Mutating a minibinder against a thiamine phosphate synthase/TenI domain-containing protein

Our target is a thiamine phosphate synthase/TenI domain-containing protein from Campylobacterota.

Target sequence: MIAYAITDSFRDFQWIAQKANWIVYRDKTTPHYAHNAQRFVHESRNYPFDKVLLHGDYHLAYQLGAKGVHLTSSQIEQIPKAKALGLFVVASTHTQQEALQAQRLGVDTLTYSPIFDTPNKGKPIGLKALQELRDLIDTPIIALGGIVTEVQIEACILHGANGFASIRYFAPS

Starting binder: EEEEEEEEEVLRAQLAELAERAAYVFRLLERRARRNGGTDEDFEVEYRKALSKLVRITLREFNRRIRRLRRRRRRRQ

In silico complex, binder last:
């Protein structure tokens, strides 16, 4: 069961590791992503994460020895390049078409988002759409978007998700 | 023989996935029951409903993956 923390923090690994088995460094605003990613990969090795990922930059993920990369939906065509480097690949998807494309290109796992209301993300796709995607593809599905309660996590699993991802669920109270 | 081994691998993966999902849902429902003070009977009813859904999902996934595996074999032959 995948419990996937999305974070920009270096100080919460012990807290996050109590709840998550996968972690990704994602910070869209920093001008210092590469430097911070080096710290992130290095420090995360002191914790029992099954997957330590970087966001977007698959060349950097390879250089720093991260387990894999989480590609954006605009990078779905780059899945084969990231896999050729030996990386584990997660891709963000928002539609059935994107998910089918990611599956055809050999993605290891995909996120499907936004399941629930998420600020600045438009209309949520919902739990019914999650079940429909589950019935359409074989690729493991990580539910993402507005997941902050255990009731929401349960609902995602019961609609066919192989796991879930969140920022807020794994953040310290 | 090789075909049987491939299908057996799919079955084992699906059973492992079912077990992981079921265990995770059990923990969520158990924590919720403790928080809300519900009866053991209420917890068991909710868990049985959730497990039934997970079994149905797992069977659909297994059957779909087996059909795709057999289709790929026929295209190669």
């Amino acid at each position: 069961m995948i419990a996937y923390a999305i974070t920009d923090s270096f100080r919460d690994f012990q807290w996050i590791a109590q709840k998550a088995n996968w972690i990704v460094y994602r910070d869209k605003t920093t001008p210092h992503y590469a430097h911070n990613a080096q710290r992130f990969v290095h420090e995360s090795r002191n914790y029992p994460f099954d997957k330590v990922l970087l966001h977007g930059d698959y060349h950097l993920a390879y250089q720093l020895g991260a387990k894999g990369v989480h590609l954006t939906s605009s990078q779905i065509e780059q899945i084969p390049k990231a896999k050729a480097l030996g990386l584990f690949v997660v891709a963000s998807t928002h539609t059935q078409q994107e998910a089918l494309q990611a599956q055809r290109l050999g993605v290891d796992t995909l996120t499907y988002s936004p399941i629930f209301d998420t600020p600045n993300k438009g209309k949520p796709i919902g739990l019914k759409a999650l079940q429909e995607l589950r019935d359409l593809i074989d690729t493991p599905i990580i539910a993402l978007g507005g997941i902050v309660t255990e009731v929401q996590i349960e609902a995602c699993i019961l609609h066919g998700a192989n796991g879930f991802a969140s920022i807020r669920y794994f953040a310290p109270s | 023989e090789e075909e049987e081994e491939e299908e057996e691998e799919v079955l084992r993966a699906q059973l492992a996935e079912l077990a992981e999902r079921a265990a995770y849902v059990f923990r969520l429902l158990e924590r919720r029951a403790r928080r809300n003070g519900g009866t053991d009977e209420d917890f068991e009813v909710e868990y049985r409903k959730a497990l039934s859904k997970l079994v149905r999902i797992t069977l659909r996934e297994f059957n779909r993956r087996i059909r795709r595996l057999r289709r790929r074999r026929r295209r190669r032959q």

Every structure and binding change here comes from a computer prediction for that variant, and none has been measured.

Trial 1. We begin with L28W and R64M. The binder's L28, in its first helix, rests against the target's E150, I153 and E154. R64, in its second, hydrogen-bonds to the target backbone at R134 and I137, touches D135 and forms a salt bridge with D138. Predicted binding is much weaker. Tryptophan reaches only E150, and methionine lies along target residues 135 to 138 without polar bonds. Poorly fitting bulk or lost bonds could be responsible, and the starting design remains the incumbent.

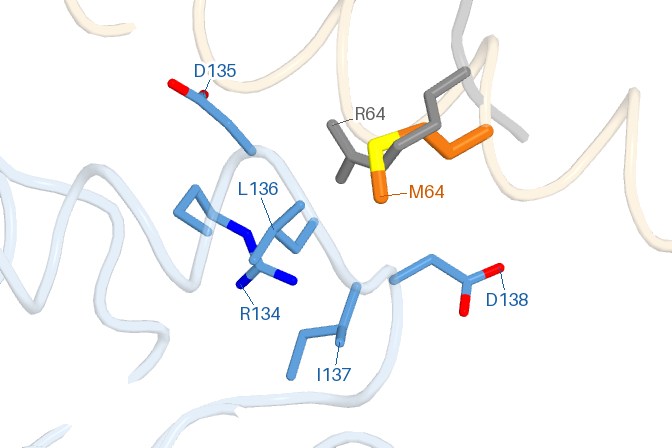
R64M beside the target's R134 to D138, with the old side chain gray, the new one orange and target residues blue. The close-ups each come from a single predicted structure, whose polar contacts are dashed; the text counts only contacts that most of the models share.

Trial 2. Next come V25I and I57F. The binder's V25 touches the target's I157, while I57 sits against R134, L158 and G160. The pair is expected to hurt. I25 adds contact with the target's E154 and L158, F57 shifts toward Q131 and H159, and the binder's R21 loses its hydrogen bonds to the target backbone. The larger side chains may crowd the interface.

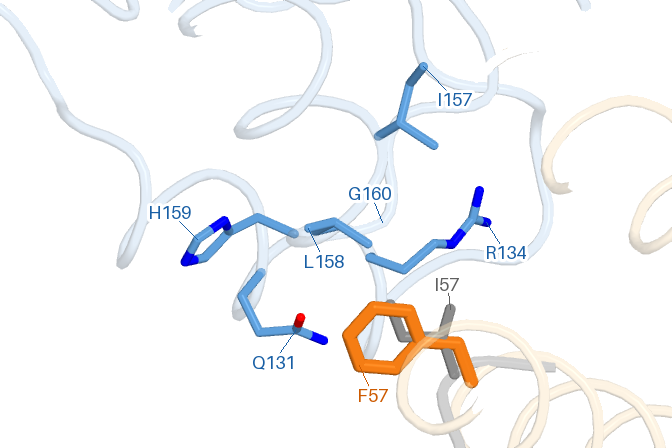
I57F with the target's Q131, R134 and I157 to G160.

Trial 3. K53R and I57L change second-helix neighbours that both touch the target's L158, with I57 also meeting R134 and G160. This is a predicted gain, and the variant becomes the incumbent. R53 hydrogen-bonds to the target's Q131, H159 and L158 backbone, while L57 stays against L158 and G160. Arginine's branched tip plausibly makes bonds that lysine could not, though the mutations are not tested separately.

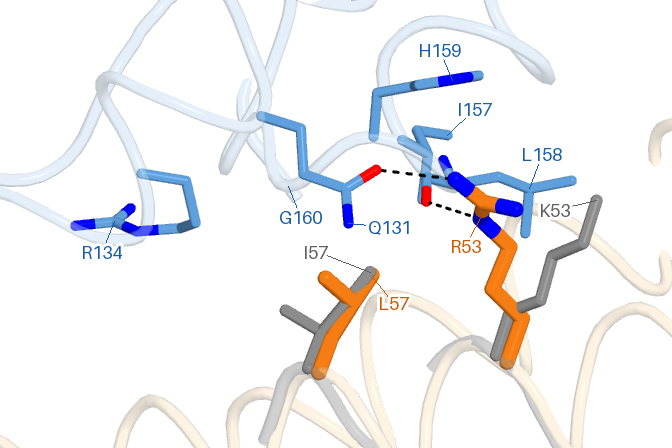
K53R and I57L with the target's Q131, R134 and I157 to G160.

Trial 4. E3D and E61D each shorten an acidic side chain. The binder's E3 has no lasting target contact, whereas E61 forms a salt bridge with the target's R134. The pair is expected to enhance affinity, so both join the incumbent. D3 stays clear of the target, and D61 gives up the bridge and sits near the like-charged D138. The binder's L57 gains contact with the target's Q131, but R21 loses its backbone bonds. These contacts do not readily explain the gain.

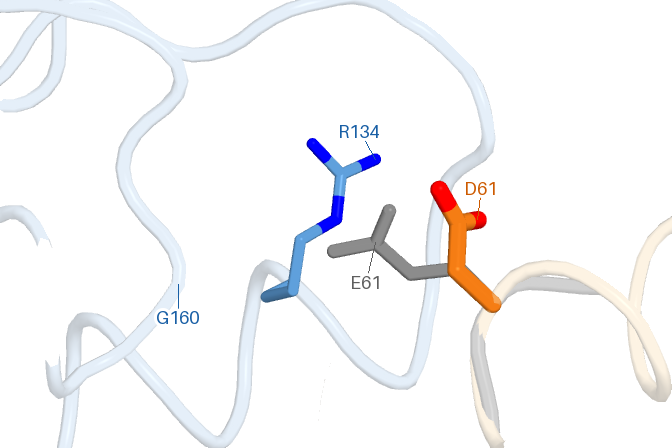
E61D with the target's R134 and G160.

Trial 5. Now we try A50L and L57A. Both binder positions touch the target's L158, and L57 also meets Q131 and G160. Predicted binding is weaker. L50 still contacts L158, but A57 only grazes it, and the binder's R53 loses its bond to Q131. Alanine probably leaves a gap that extra bulk at 50 cannot fill.

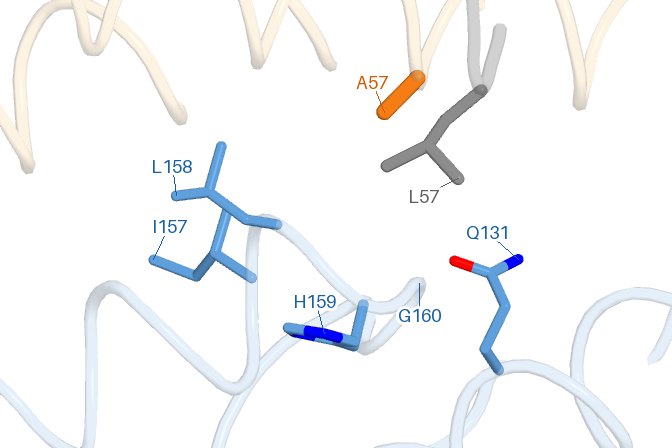
L57A with the target's Q131 and I157 to G160.

Trial 6. E20A and L29I both lie in the first helix, where E20 hydrogen-bonds to the backbone of the target's M1 and L29 just brushes E154. They are predicted to be tolerated, with no gain, so the incumbent stays. A20 rests against M1, and I29 remains marginal. That hydrogen bond seems dispensable.

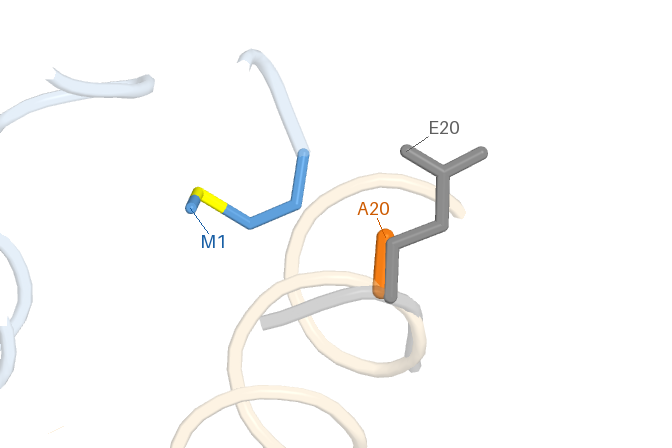
E20A with the target's M1.

Trial 7. R35I replaces a salt-bridge partner of the target's E150, and L57G replaces the leucine lying against Q131, L158 and G160. We get a predicted loss. Neither new residue holds a target contact, and the binder's R53 trades Q131 for H159. Glycine offers no side chain and tends to destabilize helices, although the missing bridge may matter too.

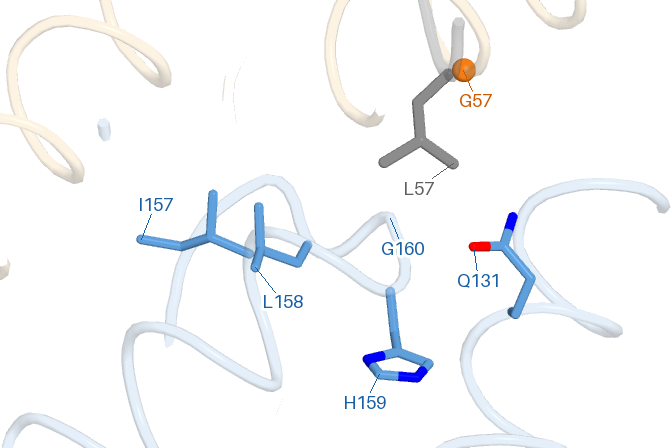
L57G with the target's Q131 and I157 to G160.

Trial 8. Consider R60L with R64M. The binder's R60 pairs with the target's D135, and R64 bonds to D138 and the nearby backbone. Together they are expected to reduce affinity sharply. The binder adopts a different pose, with both new side chains against the target's I157 and L158. Replacing these charges with hydrophobic groups may release the second helix from the acidic patch and draw it toward a greasier one.

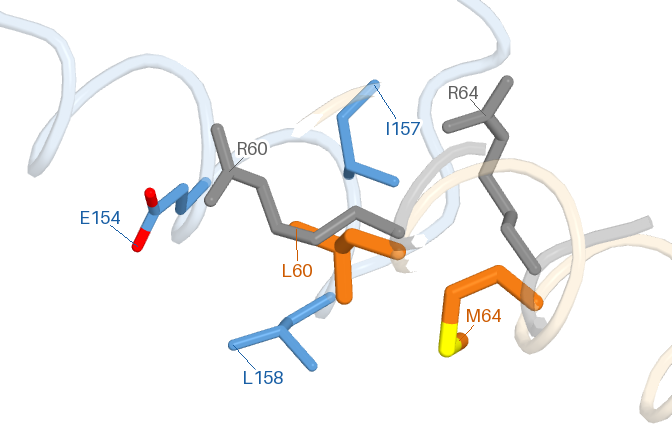
R60L and R64M with the target's E154, I157 and L158, the incumbent superimposed on the variant's pose.

Trial 9. A16E and A23S alter first-helix alanines that make no lasting contact with the target. Predicted binding is essentially unchanged, and we keep the incumbent. Neither replacement engages the target, which probably explains why polar groups are acceptable here.

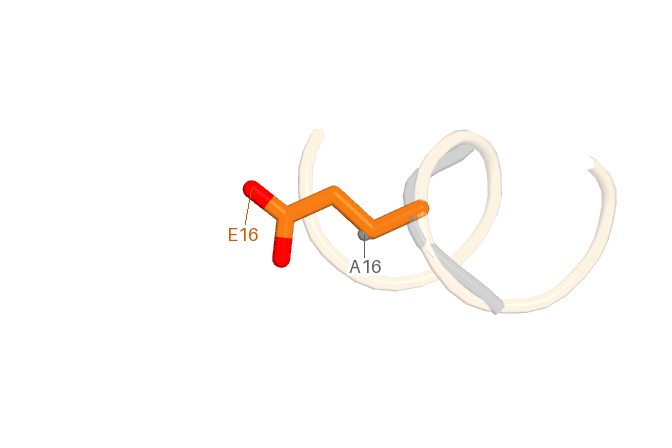
A16E, with no target residue near enough to be drawn.

Trial 10. Here are R53H and L54Y. Both original residues lean on the target's L158, and R53 also hydrogen-bonds to its backbone and to Q131. The pair is predicted to be severely damaging. No reliable pose emerges, so we cannot read new contacts. Histidine may lack arginine's reach, and tyrosine may be too large beside L158.

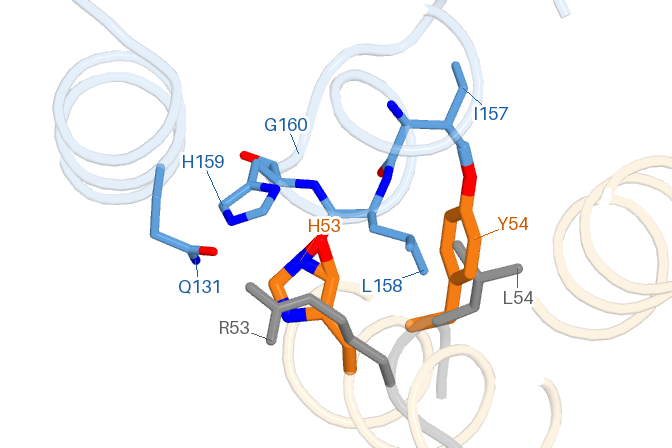
R53H and L54Y with the target's Q131 and I157 to G160.

Trial 11. We turn to R32Y and L57Q. The binder's R32 forms a salt bridge with the target's E154, and L57 covers Q131, L158 and G160. The result is a large predicted loss, again without a trustworthy pose. A polar amide may be poorly suited to the packing around L158, but the tyrosine could also contribute.

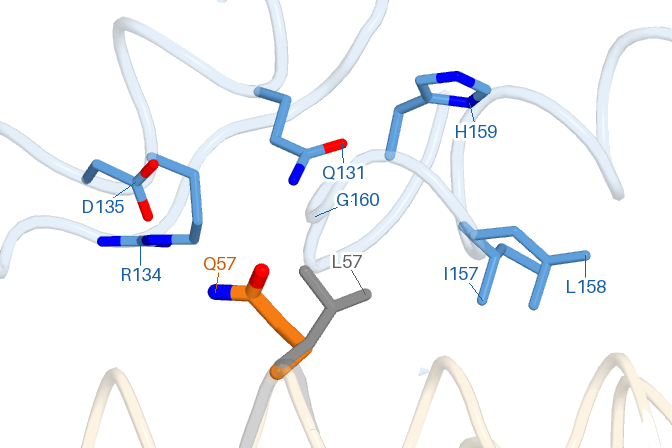
L57Q with the target's Q131, R134, D135 and I157 to G160, the variant superimposed on the incumbent's pose.

Trial 12. E17R reverses the charge of a residue hydrogen-bonded to the target's N162, while N63R changes one with no lasting target contact. This combination is expected to hurt. Neither arginine finds a partner on the target. Losing the N162 bond is a plausible cause, as is adding positive charge to an already arginine-rich binder.

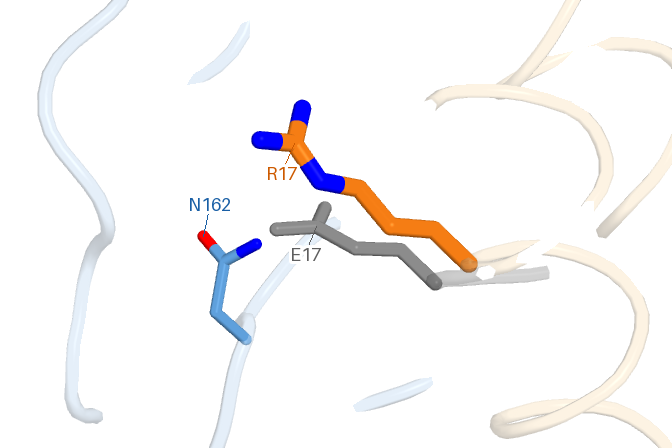
E17R with the target's N162.

Trial 13. V25I returns, now with R31Y. The binder's V25 touches the target's I157, and R31 pairs with E150. Predicted binding is weaker. I25 again spreads onto E154 and L158, while Y31 only skims E150. The lost salt bridge may be responsible, though both variants carrying I25 lose ground despite its broader contact.

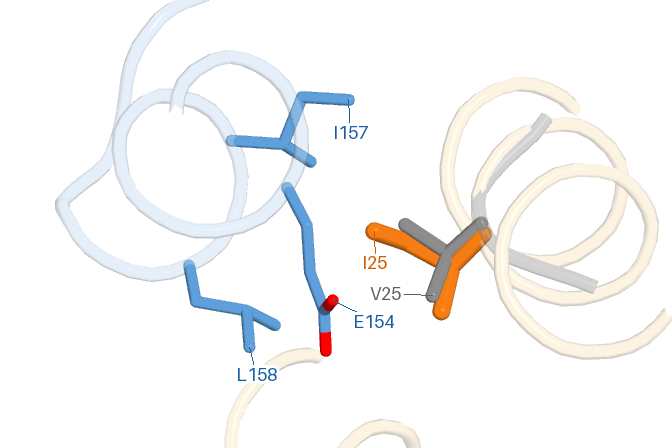
V25I with the target's E154, I157 and L158.

Trial 14. L54Q and R60K change the second helix's contact with the target's L158 and its salt bridge to D135, respectively. They are expected to reduce affinity greatly. The prediction finds no dependable placement for the binder. Since lysine keeps the charge, a polar glutamine beside L158 is the more obvious suspect, but arginine's particular shape could matter as well.

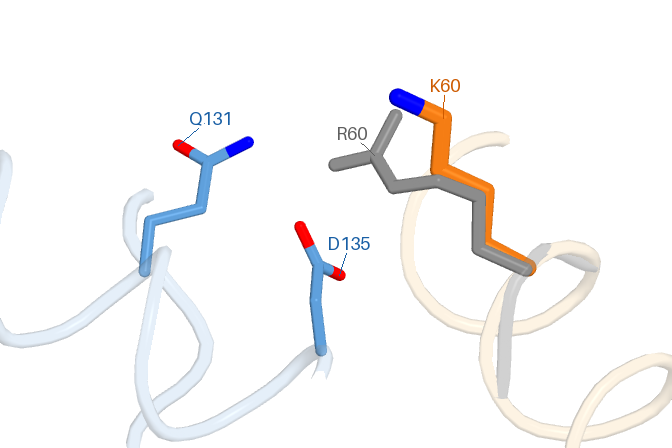
R60K with the target's Q131 and D135, the variant superimposed on the incumbent's pose.

Trial 15. Take E20I and L57I. The binder's E20 bonds to the target's M1 backbone, and L57 meets Q131, L158 and G160. Predicted binding holds about level, leaving the incumbent in place. I20 rests on M1, and I57 contacts L158, H159 and G160. Either leucine or isoleucine seems to suit 57, which hints that K53R mattered more in trial 3.

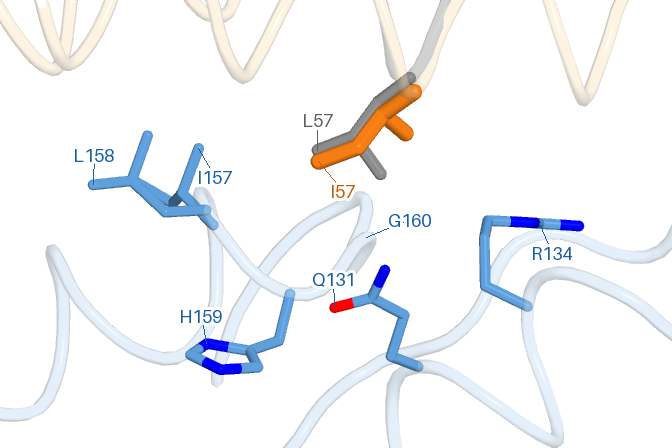
L57I with the target's Q131, R134 and I157 to G160.

Trial 16. R32K and R64Y replace the arginines that pair with the target's E154 and D138, respectively, R64 also bonding to the backbone. The pair is predicted to be tolerated, though it does not displace the incumbent. K32 has no stable contact and Y64 lies against the target's D135, while the binder's R21 regains backbone bonds to G160 and A161. These contacts may compensate, and neither arginine appears indispensable.

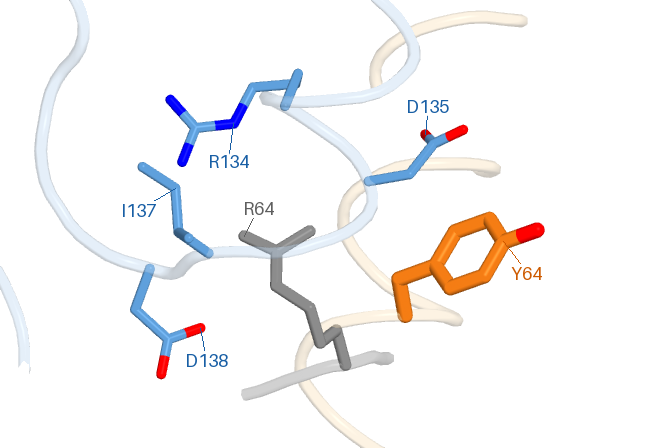
R64Y with the target's R134, D135, I137 and D138.

Trial 17. R32F and R64M replace those same partners of the target's E154 and D138. This time there is a predicted loss. F32 touches the target's V151 and M64 touches D135. The binder's R21 again recovers its bonds, but R53 loses those to both Q131 and the L158 backbone. Since the previous trial also gave up both salt bridges, the difference may lie in R53's looser hold or in how the replacements fit.

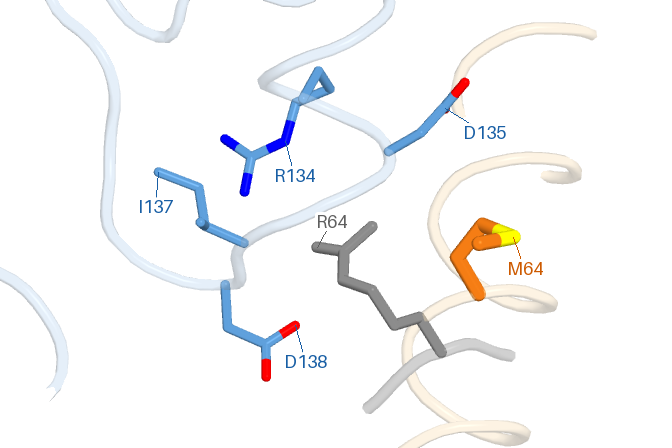
R64M with the target's R134, D135, I137 and D138.

Trial 18. L54I changes the branching of a residue against the target's L158, and R60A shortens the partner of D135. The combination is expected to reduce affinity. I54 still touches L158, but A60 reaches nothing, and the binder's L57 loses contact with Q131. The missing salt bridge is a likely contributor, although isoleucine may also fit less well.

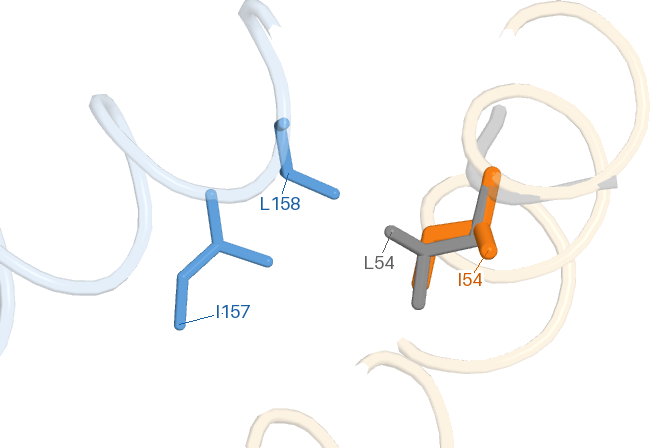
L54I with the target's I157 and L158.

The best design overall is the incumbent from trial 4, carrying E3D, K53R, I57L and E61D. Its interface is confidently modelled, and its predicted binding is stronger than the starting design's.

Final binder: EEDEEEEEEVLRAQLAELAERAAYVFRLLERRARRNGGTDEDFEVEYRKALSRLVRLTLRDFNRRIRRLRRRRRRRQ

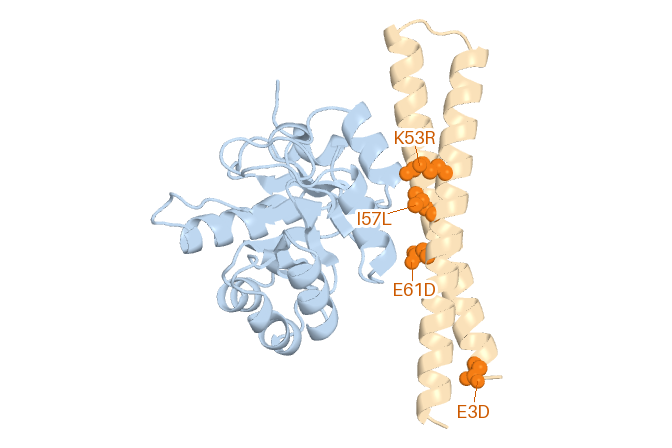
The final complex, with the target pale blue, the binder pale orange and side chains that differ from the start as orange spheres.

So what does this target want? The predictions favor compact hydrophobic packing around its I157 and L158. On the binder, that means valine at 25, leucine at 54, and leucine or isoleucine at 57, flanked by the original Y24 and L28. They also favor arginine at 53, which can cover the target's L158 while bonding to its backbone and Q131.

Around that core, the predictions favor positive residues facing the target's acids: binder R31 and R35 at E150, and R60 at D135. Binder R32 and R64 pair with E154 and D138, though lysine and tyrosine are tolerated there together. Binder E17 is worth keeping opposite the target's N162, and D61 comes with an unexplained predicted gain. Binder positions 16, 20, 23 and 29 look permissive.

The predictions argue against tiny, polar or aromatic residues at binder position 57, extra bulk at 25 or 28, replacing L54 or R60, and methionine at 64. Because every trial pairs its mutations, each of these single-position preferences remains an inference.